The target is a thioesterase from Candidatus Rokubacteria bacterium: MTEPSFPGLVPGLRGERKAMVTRSMATTHAGGSGVLMAAWMILEMELTAQDSTQRFLPEGYTTVGYEICVRHRRPTPVGESFVTRTELLEVDGRKLLFRVEAHNPRELIGEGTLRRTIVRQGRLG

The starting design is a 64-residue minibinder: DKEISITIFLDEDRGLIDVEIDRLSDDSSDTKRYRFRAKDFLNHDNLALILIKVLEKVFKFFSL

Computed backbone of the complex, before any changes:
């Protein structure tokens, strides 16, 4: 039985996304207009990692997350941008390990790792 | 300043999702742990969506 392979899916692949903090992504508990919630930062990290590898997968394949280990260290106010960056660190069959970081215009705001696995989609959704 | 550390793990064999949230401040720490059945979160390519749903329920009671 032949294991699937994914040419070009190798350690060192990078992804990047930029996002604007909206009120729907924010908590107002810290006062003022609100600041980015950690969960929304992590979603951007996951989307960045997923996007960074998608073109190396056959049609009908995607990645799904199974582990998140991330820290959120600094606030980012509503209306300000932040950038998420990912790097593929390890490929072990269908299992992928990513380094992830997020920055606002001033500093690192969060960082950690994500683990995703390659799966075959039956249908979209 | 506060630091939030979040760990989410999907245990497929047990059908469980474990969430740990650690909040560290100047002189204190607080850890919250949640366990969910994986079947309650169908179609979750991105684990952060589970966290967002949890925070919507818990947001009334504390900031995360």
């Amino acid at each position: 039985m032949t294991e699937p392979s994914f040419p070009g899916l190798v350690p060192g692949l990078r992804g990047e996304r930029k996002a604007m903090v909206t009120r729907s992504m924010a908590t107002t508990h810290a006062g003022g207009s609100g600041v980015l919630m950690a969960a929304w930062m992590i979603l951007e990290m996951e989307l960045t990692a997923q996007d960074s590898t998608q073109r190396f997968l056959p049609e009908g394949y995607t990645t799904v997350g199974y582990e998140i280990c991330v820290r959120h260290r600094r606030p980012t106010p509503v209306g300000e941008s932040f950038v998420t960056r990912t790097e593929l660190l390890e490929v072990d069959g269908r299992k992928l390990l990513f380094r992830v970081e997020a920055h606002n215009p001033r500093e690192l705001i969060g960082e950690g790792t994500l683990r995703r696995t390659i799966v075959r989609q039956g249908r979209l959704g | 300043d506060k630091e939030i550390s979040i760990t989410i793990f999907l245990d497929e064999d047990r059908g469980l999702i474990d969430v740990e949230i650690d909040r560290l401040s100047d002189d204190s720490s607080d850890t919250k742990r949640y366990r969910f059945r994986a079947k309650d979160f169908l179609n979750h390519d991105n684990l952060a969506l589970i966290l967002i749903k949890v925070l919507e329920k818990v947001f009334k009671f504390f900031s995360l």

The site combines an exposed strand, target G65 to H72, with a largely hydrophobic helical face that includes A39, W40, I42 and L43. The binder's first strand pairs with the target strand through backbone hydrogen bonds, while its helix rests on the helical face. All structures and binding effects described here are computed predictions, and none has been measured. Each mutant is compared with the parent sequence, the best design up to that point.

## Mutant E3L

Binder E3, early in the first strand, forms salt bridges with target R71 and R73 and lies against R73. Leucine here brings a large predicted loss, and the change is dropped. L3 touches target C69 and R71, and the binder docks differently. The shift may matter more than the lost charge.

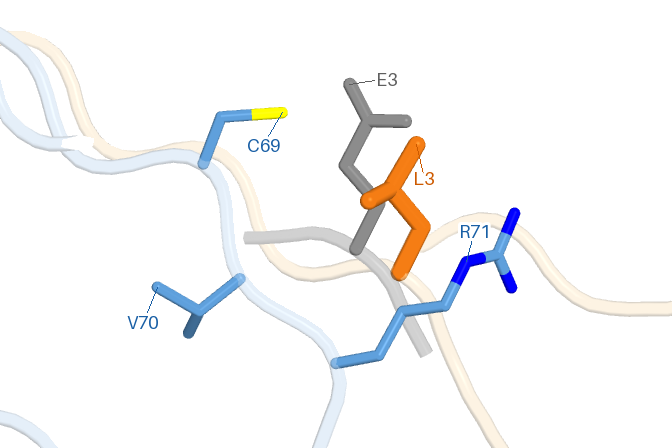
E3L near target C69, V70 and R71, with the old binder laid onto the new pose (old side chain gray, new orange, target residues blue). Throughout, dashed lines are the polar contacts of just the one model drawn; the description keeps to bonds found in a majority of the models.

## Mutant E3I

The same glutamate, paired with target R71 and R73, now becomes isoleucine. This mutant ranks higher and becomes the parent sequence. I3 rests against target R73, so the salt bridges appear dispensable. Unlike leucine, isoleucine is β-branched, which may help hold the strand in shape.

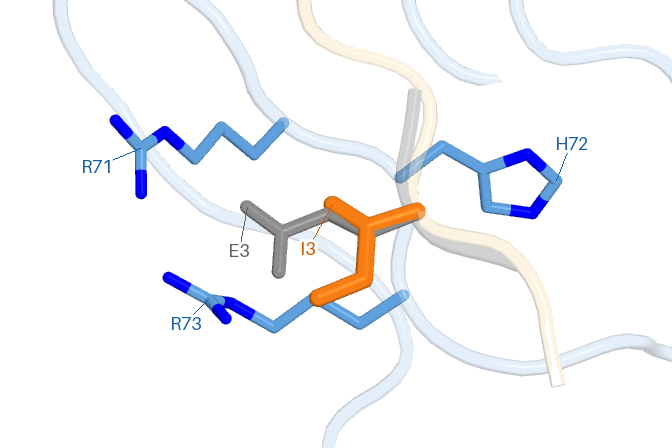
E3I beside target R71, H72 and R73.

## Mutant L47A

At the start of the binder's helix, L47 lies across target G65 to I68, and its backbone hydrogen-bonds to target E46. With alanine, the mutant ranks far lower. It cannot be placed reliably on the target, which suggests that leucine's bulk anchors the helix.

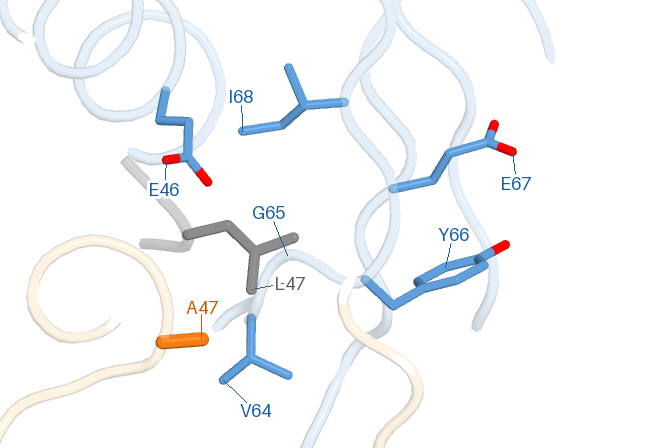
L47A laid onto the earlier pose, near target E46 and V64 to I68.

## Mutant I8A

I8, in the binder's first strand, meets target I68 through both backbone pairing and packing. Shortening it to alanine gives a predicted gain, and the change joins E3I in the parent sequence. A8 keeps both interactions. Binder F59 gains target A38, while binder L51 and L55 leave target A39 and M37, respectively. The smaller residue may let the helix settle differently.

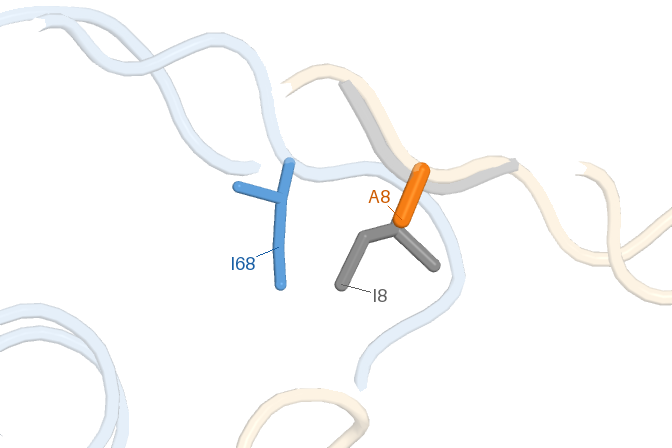
I8A opposite target I68.

## Mutant D45E

Binder D45, in the loop before the helix, touches target V64 and makes backbone hydrogen bonds to target G65 and R116. Lengthening it to glutamate causes a large predicted loss. E45 merely grazes V64, and both bonds disappear. Binder N46 loses target E46 and R116, and binder A8 no longer packs against target I68, although binder L51 gains target I42 and I68. Since charge is conserved, the problem is probably fit.

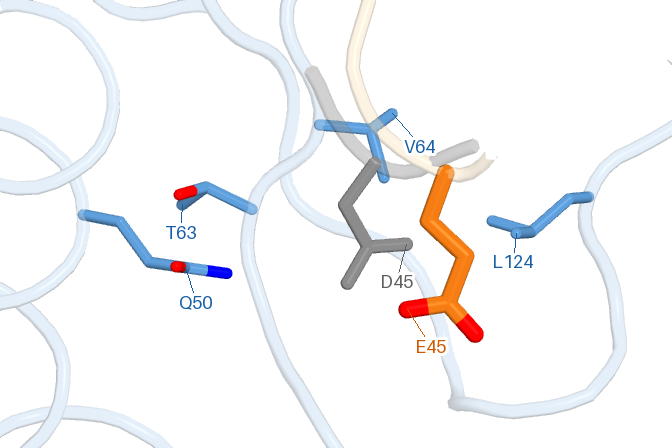
D45E among target Q50, T63, V64 and L124.

## Mutant I4V

Binder I4 pairs its strand backbone with target H72. Valine ranks about the same and is not adopted. The pairing persists, plausibly because either β-branched residue supports it.

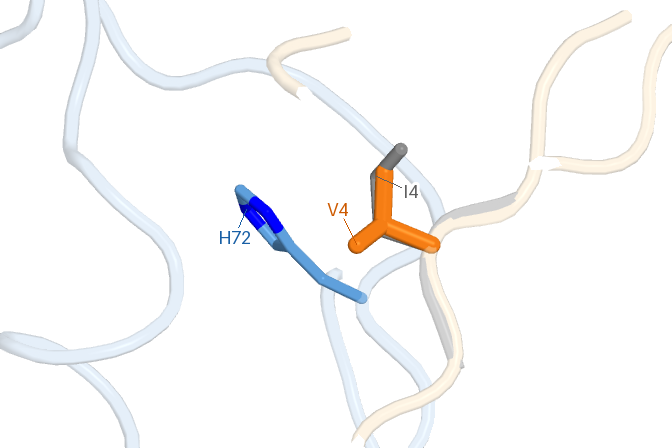
I4V next to target H72.

## Mutant R37P

R37, in the binder's third strand, has no lasting contact with the target. Proline produces no clear predicted gain or loss, so the parent sequence stands. P37 also stays off the interface. Binder D45 trades packing against target V64 for a hydrogen bond to target Q50, and binder F59 leaves target A38, shifts that may cancel out.

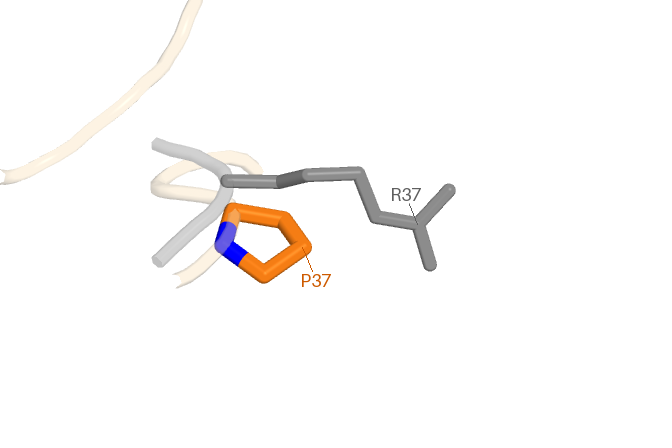
R37P, with no target residue near enough to draw.

## Mutant A8L

Binder A8, which pairs with and rests against target I68, is enlarged to leucine. The mutant ranks far below the parent sequence. L8 keeps the backbone pairing but loses the packing. Given that alanine also outranks isoleucine, space here seems limited.

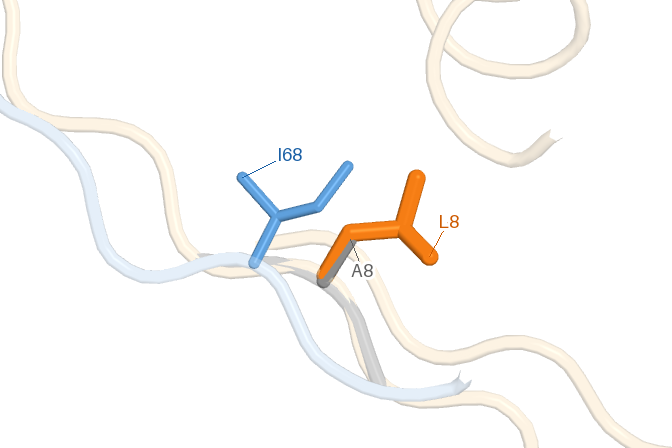
A8L facing target I68.

## Mutant L64Q

The binder's C-terminal L64 lies along target H72, R73, R74 and P75. Glutamine ranks lower. Q64 leaves that patch and only brushes target T27 and V35, while binder F59 moves from target A38 to H29. A polar amide is probably less suited to holding the tail against these rings and the aliphatic parts of the arginines.

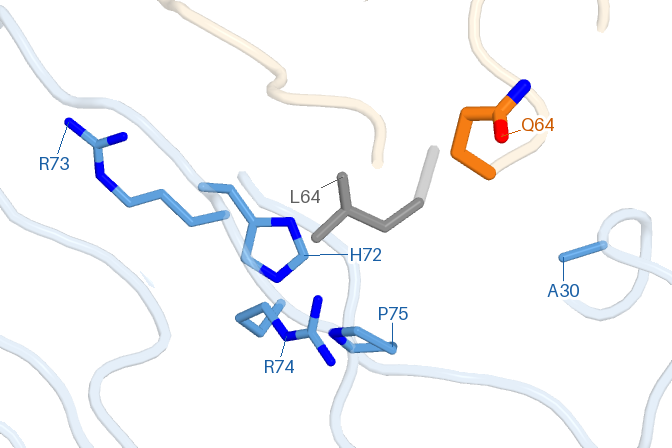
L64Q with target A30 and H72 to P75.

## Mutant I52Y

From the binder's helix, I52 touches target A39, W40 and L43. A large predicted loss follows its change to tyrosine. Y52 retains A39 and W40 but loses L43, and binder A48 gains packing against target E46. The long, flat side chain likely fits this surface less closely than isoleucine.

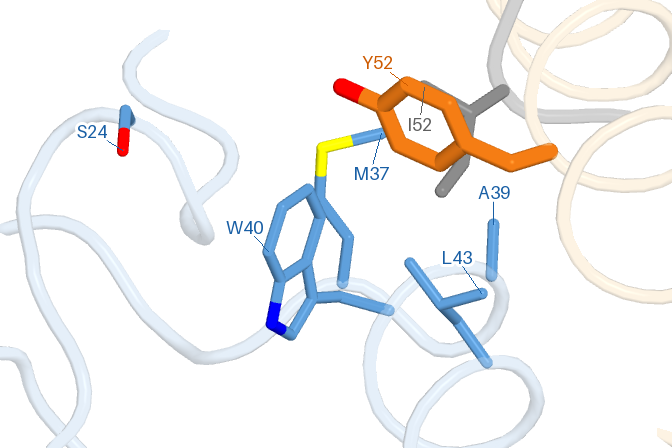
I52Y near target S24, M37, A39, W40 and L43.

## Mutant D1S

The binder's N-terminal D1 forms a salt bridge with target R74 in the starting design but has no stable partner in the current parent sequence. Serine leaves the ranking essentially unchanged and is not kept. S1 is likewise unattached, so this position appears to contribute little.

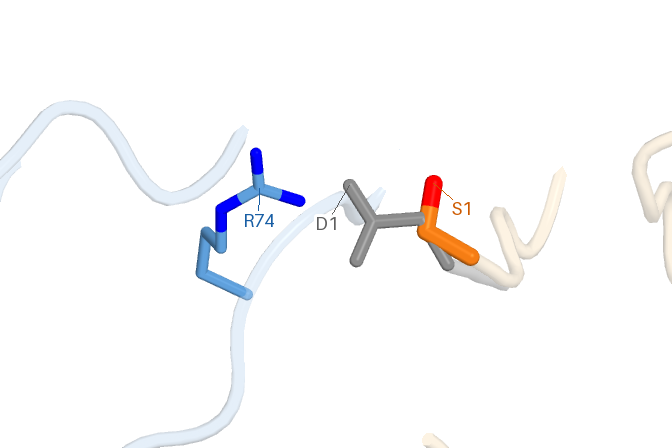
D1S near target R74.

## Mutant A48M

Binder A48, early in the helix, sits against target I42 and L43, with a backbone hydrogen bond to target E46. The methionine mutant ranks much lower. M48 touches all three residues but loses the bond. Binder D45 also parts from target V64 and G65, and binder N46 from target E46. The added bulk probably levers the preceding loop away.

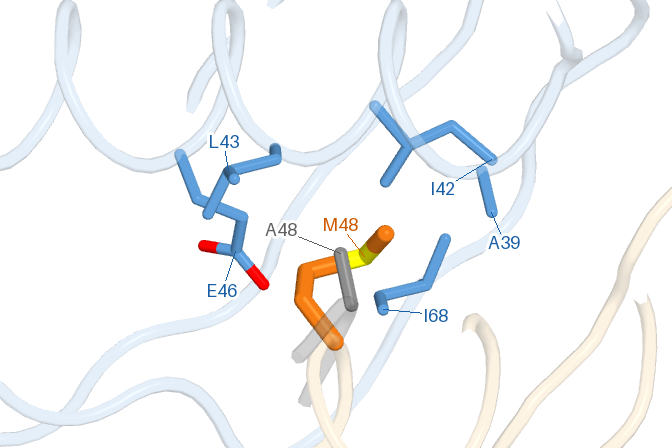
A48M among target A39, I42, L43, E46 and I68.

## Mutant I6K

In the binder's first strand, I6 contacts target I42 and pairs with the backbone of target V70. With lysine, the predicted loss is large. K6 keeps both contacts and adds target A38, but binder I52, F59 and L64 lose target L43, A38 and H72, respectively. A charge in this hydrophobic seam may unsettle the surrounding packing.

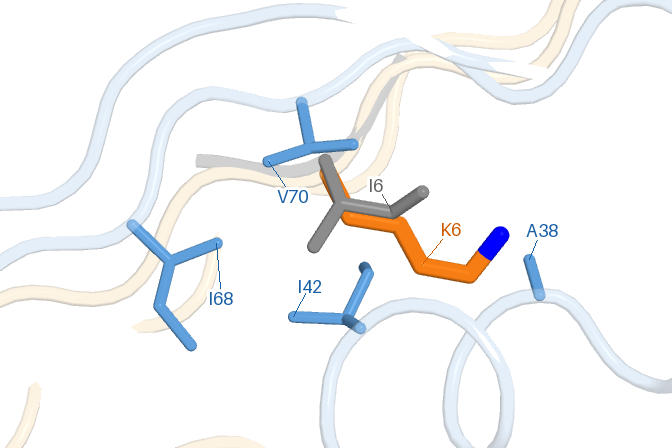
I6K beside target A38, I42, I68 and V70.

## Mutant A8Y

Tyrosine replaces binder A8, the strand partner of target I68. This mutant ranks far lower, and no dependable binding mode emerges. There are no contacts to interpret, but crowding would fit alanine's advantage over both leucine and isoleucine.

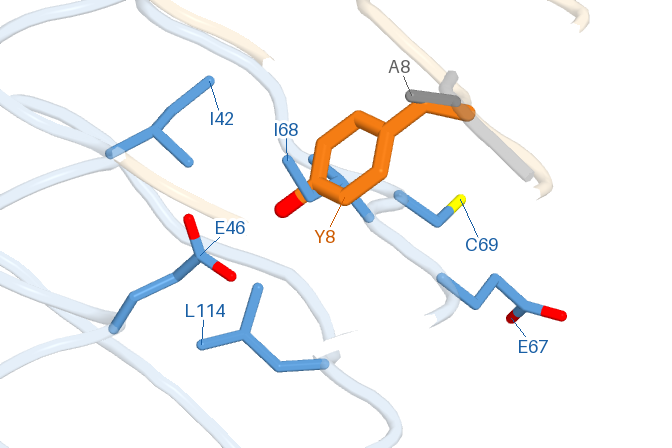
A8Y laid onto the earlier pose, near target I42, E46, E67 to C69 and L114.

## Mutant T7M

Binder T7, in the first strand, makes only glancing contact with target I68 and C69. Methionine is predicted to be roughly neutral, and threonine stays. M7 packs against C69, but this contact apparently adds little.

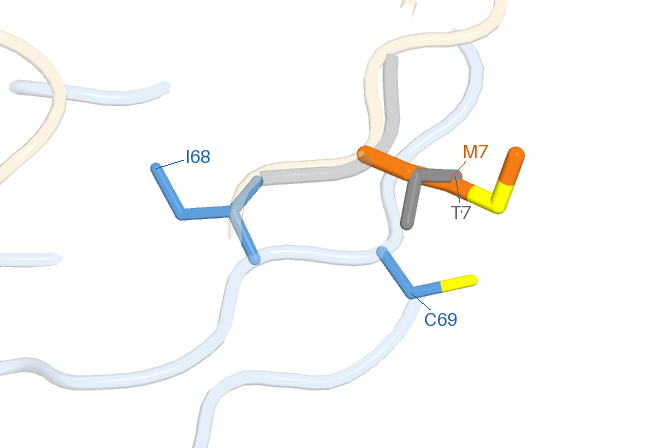
T7M alongside target I68 and C69.

## Mutant S5L

On the same binder strand, S5 skims target V70 and R71. The leucine mutant ranks about level with the parent sequence and is not carried forward. L5 rests against R71, perhaps in too exposed a position to help.

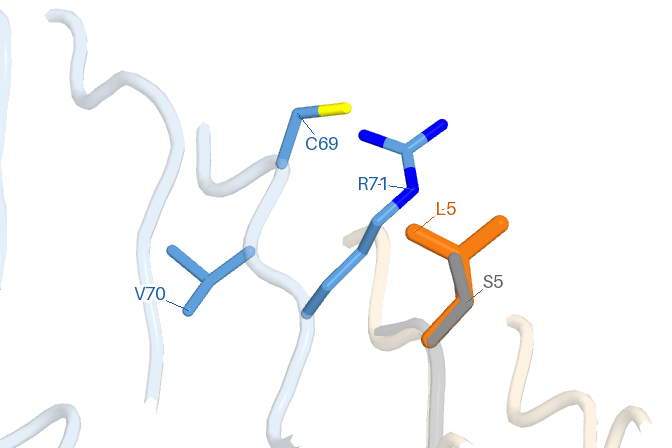
S5L near target C69, V70 and R71.

## The final design and what the target favors

The best design carries E3I and I8A and ranks far higher than the start: DKIISITAFLDEDRGLIDVEIDRLSDDSSDTKRYRFRAKDFLNHDNLALILIKVLEKVFKFFSL

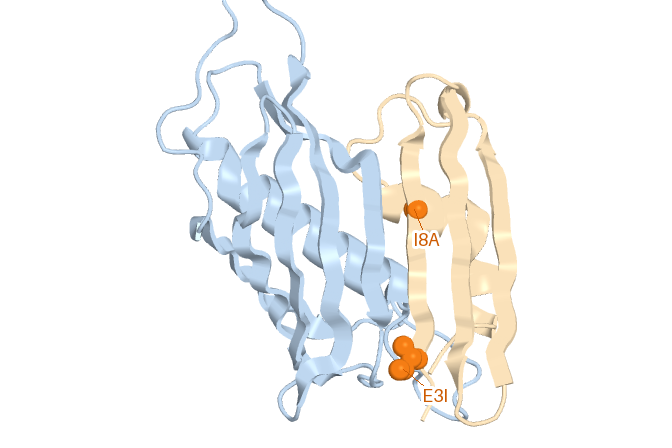
The final complex, with the target pale blue, the binder pale orange and the side chains changed by E3I and I8A as orange spheres.

The predictions favor a binder strand whose positions 4, 6, 8 and 10 pair with the backbones of target H72, V70, I68 and Y66. Along it, they prefer isoleucine at 3 against target R71 and R73, a hydrophobic residue at 6 against target I42, and a small one at 8. The changes tried at binder positions 1, 4, 5, 7 and 37 make little difference, even when they add packing.

Beyond the strand, the predictions favor binder D45 beside target V64 and G65, a full-sized leucine at 47 across the target strand, and a small alanine at 48 against the target helix. Aliphatic residues at binder 52 and 64 complete the packing, on target A39, W40 and L43 and on target H72 to P75, respectively. In the binder, the predictions argue against leucine at 3, lysine at 6, bulk at 8 or 48, a longer acid at 45, truncation at 47, tyrosine at 52 and a polar amide at 64.